User: What surface does this 85-residue minibinder cover on the SUF system FeS assembly protein from Actinomycetota?

Target: MMRDLYGQVIMDHYRRPRNRGELEDADLTRHLLNPLCGDEVTVYARFEGDRVAEASFTGRGCSISQASASMMTERLRGKSREEAEAEISRFKRMMTGEEEFPEGDDLAALKGVIQYPSRIRCATLAWEAFQQGLEEKGAP

Starting binder: DDKDKYELHVNMLAFDKNGNLVGIENIRDIKPKDVKSLKDLKDRYLKKFLEKLKKNEPKKVLVDIKRYDLETKEQKYLEGFDVPQ

Structure prediction before any mutation:
């Protein structure tokens, strides 16, 4: 069953996070703290034109928030600002149960987190930080 | 001293026989001076985690221990393992 692989996806992104680190010439830097779970994250992005050329994160957090941030950096790279906003909005809807997780998508590994309401914000923290960074810079 | 600029993070995920996530535990703010060894640290927190979850019948627990530098925000992987139940 594909669910047998979900734990490995989460732990792989947690143990070997993609794009963890500060980004010196970042066009977007945004820090958020979730006081309920104690997680904090800073997200960074550098744009080339309208597209995310690099995305990275640092943070002090749980396995869920760090794995989610790692997945986010891979997913948003190459996206336009509009596409990135759409990706973020879709992920947030999936984490609130308003939209189904597609089968075969690595993000589906986070579906089990919905059963832990206090951890949903941990899963969305980096995505929300990125979204706020886009809004702060953005006249459309 | 140098130990005051670090903290240890213990993170655990538990799965049942079908691969469903049935437990999440994350311990932060552990000061290295309060820990005699990584084995004692993980045994202490793993035991508590499993006791909380015994009704969930966990079959596999993934454990990770990292050191977090409060000043630079860098992480250092110290130990990770899978614990069959």
């Amino acid at each position: 069953m594909m669910r047998d692989l979900y734990g490995q996806v989460i732990m792989d992104h947690y143990r070997r996070p993609r794009n963890r680190g500060e980004l010196e010439d970042a066009d977007l830097t945004r820090h958020l703290l979730n006081p309920l779970c104690g997680d904090e994250v800073t997200v960074y992005a550098r744009f080339e034109g309208d597209r995310v050329a690099e995305a990275s994160f640092t943070g002090r957090g749980c396995s869920i928030s760090q794995a989610s941030a790692s997945m986010m950096t891979e997913r948003l790279r190459g996206k336009s600002r509009e596409e990135a906003e759409a990706e973020i909005s879709r992920f947030k809807r999936m984490m609130t149960g308003e939209e189904e997780f597609p089968e075969g998508d690595d993000l589906a590994a986070l579906k089990g987190v919905i059963q832990y309401p206090s951890r949903i914000r941990c899963a969305t923290l980096a995505w929300e930080a990125f979204q706020q960074g886009l809004e702060e810079k953005g006249a459309p | 001293d140098d130990k005051d600029k670090y903290e240890l993070h213990v993170n655990m995920l538990a799965f049942d026989k079908n691969g469903n996530l049935v437990g999440i535990e994350n311990i932060r703010d552990i000061k290295p001076k309060d820990v005699k060894s990584l084995k004692d640290l993980k045994d202490r927190y793993l035991k508590k985690f499993l006791e909380k979850l015994k009704k969930n019948e966990p079959k596999k627990v993934l454990v990770d221990i990292k050191r977090y530098d409060l000043e630079t925000k860098e992480q250092k992987y110290l130990e990770g393992f899978d614990v069959p139940q």

Expert: Its four strands lie across the target's first helix and neighbouring loops and helices, a surface mixing hydrophobic patches with several arginines. Every structure and outcome here is computed, not measured.

User: Would Asp64→Asn change how strongly the starting design binds?

Expert: No, predicted binding is essentially the same. On the binder's third strand, asparagine trades a salt bridge with target Arg15 for a hydrogen bond and adds packing, which may compensate. The start remains the running best, and only improvements carry forward.

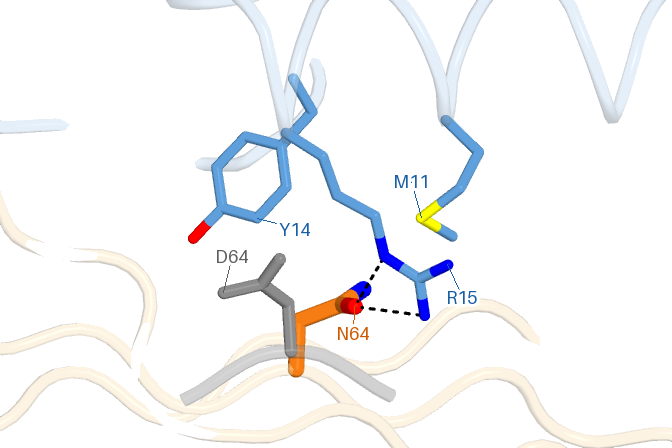
Asp64→Asn, with the old side chain gray, the new one orange, and target Met11, Tyr14 and Arg15 blue. In every panel, a dashed line is a polar contact in that particular model; the text goes by what most predictions agree on, which may be fewer bonds.

User: If Arg28→His were made, would binding suffer?

Expert: No, it is predicted to hold steady. This loop residue loses its salt bridge to target Asp39 and its hydrogen bond to the Cys37 backbone. Removing a positive charge beside target Arg60 may offset that.

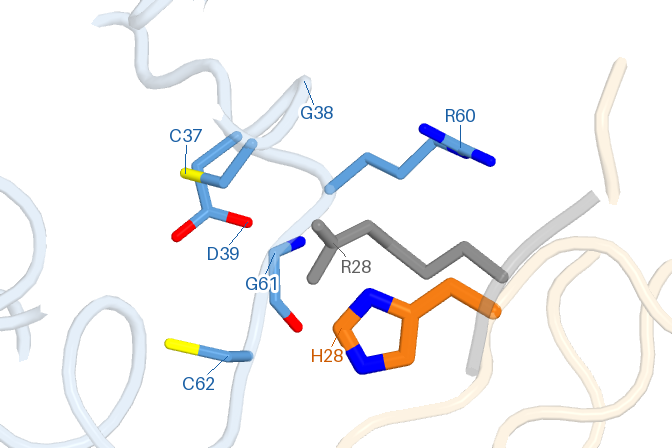
Arg28→His with target Cys37, Asp39 and Arg60.

User: What happens when the binder carries Asp82→Tyr?

Expert: Predicted binding deteriorates. The fourth-strand aspartate pairs with target Arg15, whereas tyrosine finds no lasting partner, so the lost salt bridge probably matters.

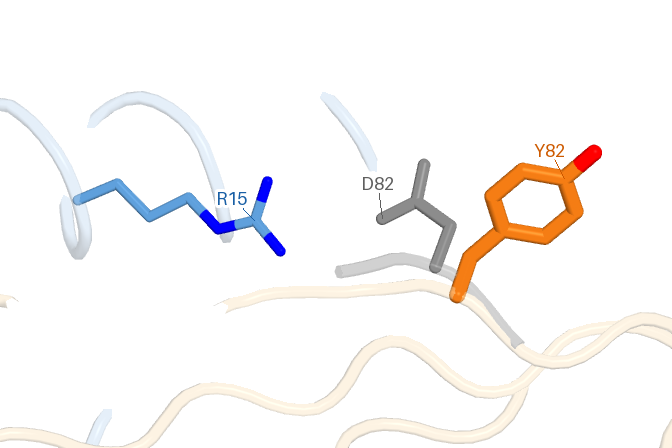
Asp82→Tyr with target Arg15.

User: Does the Asn26→Thr variant retain less affinity than the running best?

Expert: No, its computed affinity is similar. Threonine on the second strand still rests against target Cys62, and asparagine's hydrogen bond to the target's Ser63 backbone seems dispensable.

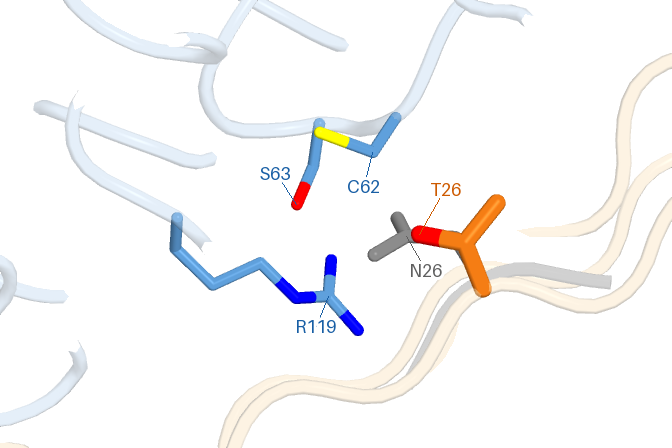
Asn26→Thr with target Cys62, Ser63 and Arg119.

User: Is Lys66→Tyr favourable or unfavourable for binding?

Expert: Unfavourable, by prediction. The third-strand lysine lies against target Tyr14 and hydrogen-bonds to its backbone. The tyrosine variant cannot be placed reliably, so crowding by the rigid ring is only a guess.

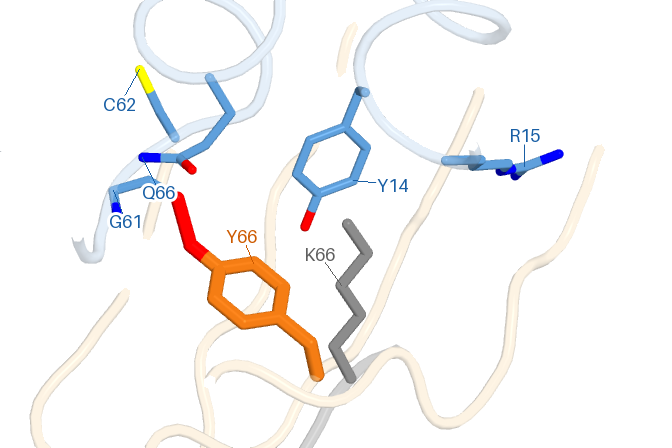
Lys66→Tyr with target Tyr14, Arg15 and Gln66.

User: Is Val63→Thr likely to make the binder stickier?

Expert: No, expected binding is unchanged. Either third-strand residue hydrogen-bonds to target Arg15 through its own backbone, which probably makes the swap easy to tolerate.

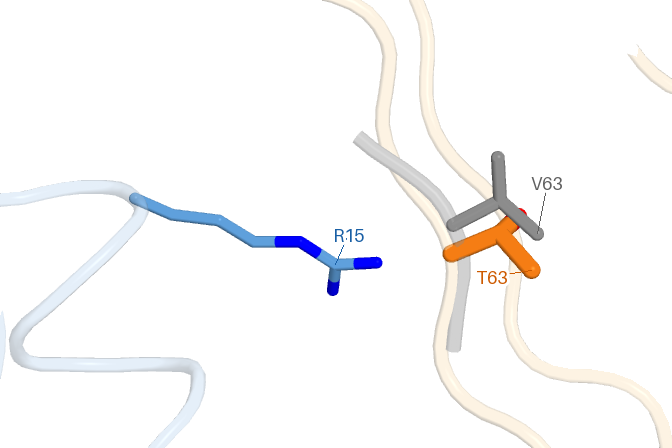
Val63→Thr with target Arg15.

User: Would a Leu62→Gln variant bind any differently from the running best?

Expert: No, it is modelled to bind much the same. Glutamine keeps this third-strand position against target Met11 and adds a hydrogen bond to Arg15. Further hydrogen bonds appear elsewhere, yet bring no clear gain, perhaps because polar groups must shed water to form them.

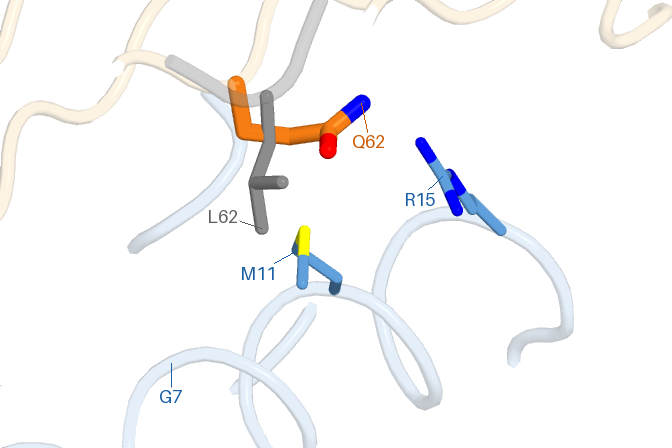
Leu62→Gln with target Gly7, Met11 and Arg15.

User: If the next step were Glu7→Asp, would binding suffer?

Expert: No, it is expected to hold. The shorter acid on the first strand loses the salt bridge to target Arg60, suggesting that this particular pairing contributes little.

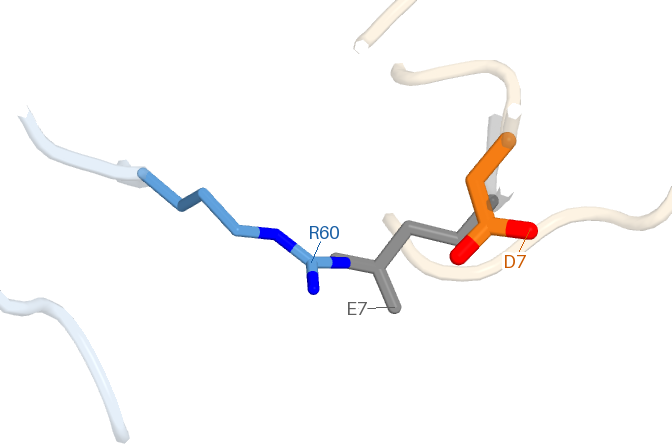
Glu7→Asp with target Arg60.

User: What happens to binding with His9→Trp?

Expert: It stays level in the predictions. The first-strand histidine only grazes target Arg60 and Gly61. Tryptophan leans on Arg60, but the added contact apparently earns little.

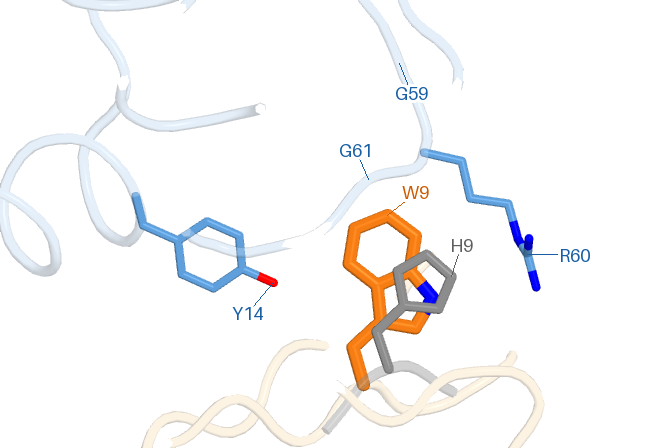
His9→Trp with target Tyr14, Arg60 and Gly61.

User: Does the Lys66→Ser variant retain less affinity?

Expert: No, it is predicted to hold far more, and becomes the running best. Serine gives up lysine's packing on target Tyr14 but still hydrogen-bonds to that residue. Binder Gln75 now packs against Tyr14, while binder Asn11 and Asn26 gain contacts with target Cys62 and Arg119, respectively. Since tyrosine fares worse here, a small side chain may let the sheet settle better, and shedding a positive charge near target Arg15 could also help.

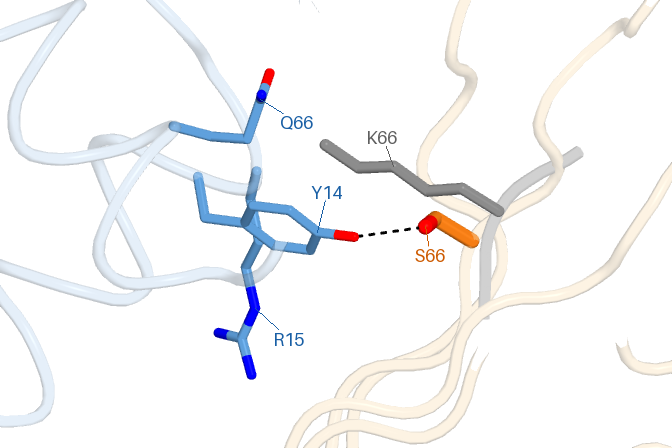
Lys66→Ser with target Tyr14, Arg15 and Gln66.

User: State whether His9→Glu is favourable or unfavourable.

Expert: Favourable in the predictions, so it joins Ser66 in the running best. A glancing contact becomes a salt bridge with target Arg60, while binder Glu7 loses its own bridge there. Binder Gln75 shifts from target Tyr14 toward Arg20 and Arg60. Given tryptophan's neutral result earlier, charge seems more useful here than bulk.

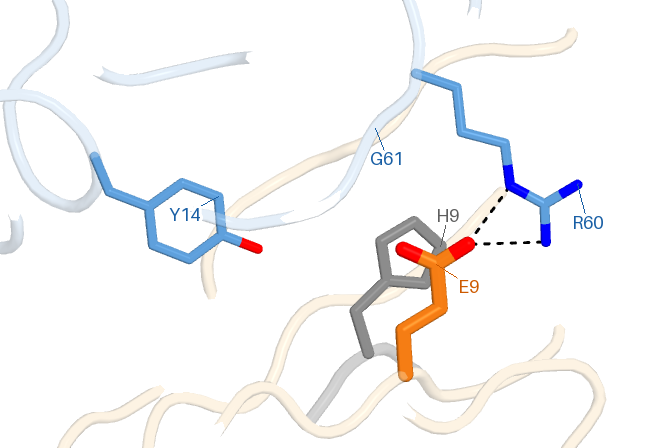
His9→Glu with target Tyr14, Arg60 and Gly61.

User: Is Leu62→Tyr + Asp64→Asn likely to make the binder stickier?

Expert: Yes, it is predicted to be stickier, and both mutations carry forward. Tyrosine covers target Gly7 and Met11, as leucine does in this background. Asparagine keeps contact with target Tyr14, loses Met11, and replaces the Arg15 salt bridge with a hydrogen bond. A broad ring may suit the flat helix surface at glycine, but tyrosine is not tried alone and asparagine's neutral result comes from an earlier background, so the credit belongs to the pair.

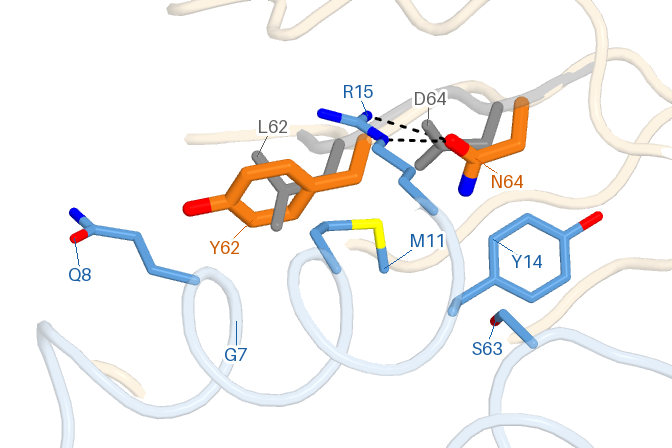
Leu62→Tyr + Asp64→Asn with target Gly7, Met11, Tyr14 and Arg15.

User: Would Asn11→Asp make any difference to binding?

Expert: No, essentially none is predicted. This first-strand position loses its hydrogen bond to target Tyr14 but keeps one to Ser63, adding another to the Ser63 backbone and packing on Cys62 and Ser63. With some contacts also lost elsewhere, the changes may cancel.

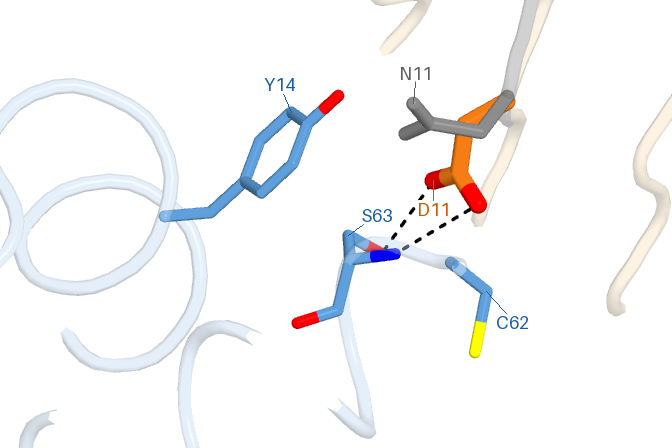
Asn11→Asp with target Tyr14, Cys62 and Ser63.

User: If Tyr62→Glu were made, would binding suffer?

Expert: Yes, modelled binding suffers. Glutamate still touches target Gly7 and Met11, but binder Leu13 loses its contact with Met11. Uncharged glutamine is tolerated in place of leucine, so the cost may come from putting a charge on a nonpolar patch, losing the ring, or both.

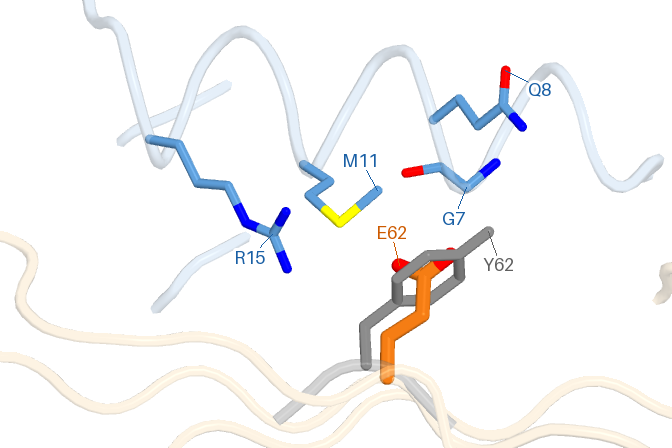
Tyr62→Glu with target Gly7, Gln8 and Met11.

User: What happens when the binder carries Lys17→Glu + Gln75→Asp?

Expert: Predicted binding stays level. The loop lysine only brushes target Asp4, and glutamate makes no stable contact. On the fourth strand, aspartate loses glutamine's hydrogen bond to the target's Gly61 backbone, but keeps the backbone link to Arg20 and the packing on Arg60, which may suffice.

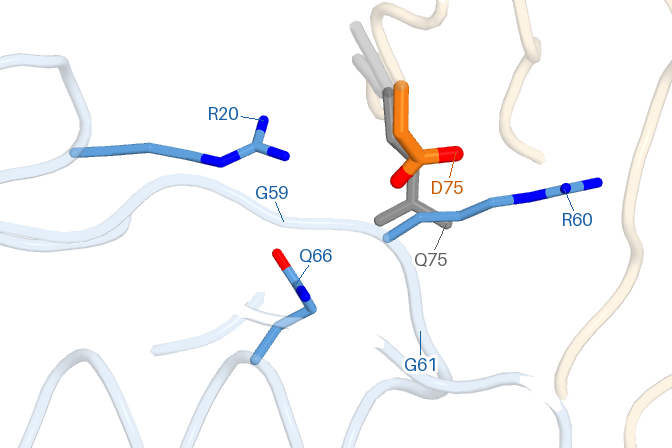
Gln75→Asp with target Arg20, Arg60 and Gly61.

User: Does the Asp29→Glu variant retain less affinity than the running best?

Expert: No, its expected affinity is about equal. By this step the loop aspartate hardly reaches target Arg60, and glutamate finds no steady partner. Binder Glu7 regains its bridge to Arg60 while binder Asn11 loses its bond to target Tyr14, possibly an even trade.

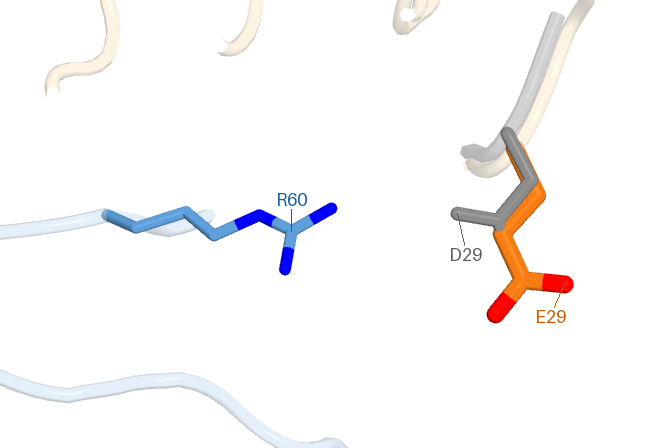
Asp29→Glu with target Arg60.

User: Which design ranks best overall?

Expert: The one carrying His9→Glu + Leu62→Tyr + Asp64→Asn + Lys66→Ser. It is predicted to bind far better than the start, with a confidently modelled interface.

Final binder: DDKDKYELEVNMLAFDKNGNLVGIENIRDIKPKDVKSLKDLKDRYLKKFLEKLKKNEPKKVYVNISRYDLETKEQKYLEGFDVPQ

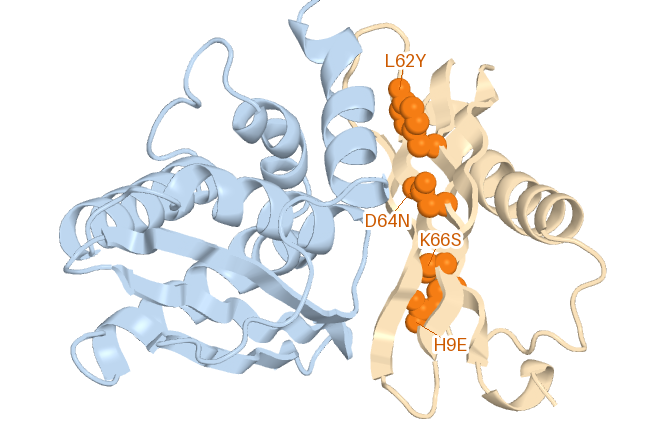
The final complex, with the target pale blue, the binder pale orange, and side chains differing from the start as orange spheres.

User: What does this target want from a binder?

Expert: The predictions favour a sheet with hydrophobic contacts and well-placed acids. Binder Leu13 and Phe15 cover the target's first helix, while binder Leu21 to Ile24 meet target Tyr116 through packing and backbone hydrogen bonds, though no mutation probes these positions.

Among the varied binder positions, the predictions favour acids at 9 and 82, facing target Arg60 and Arg15, and a small serine at 66, perhaps for the room it leaves, since it has no steady target contact in the final design. They also favour tyrosine at 62 together with asparagine at 64, along the target helix from Gly7 to Arg15. They argue against lysine or tyrosine at 66, glutamate at 62, and trading the acid at 82 for tyrosine.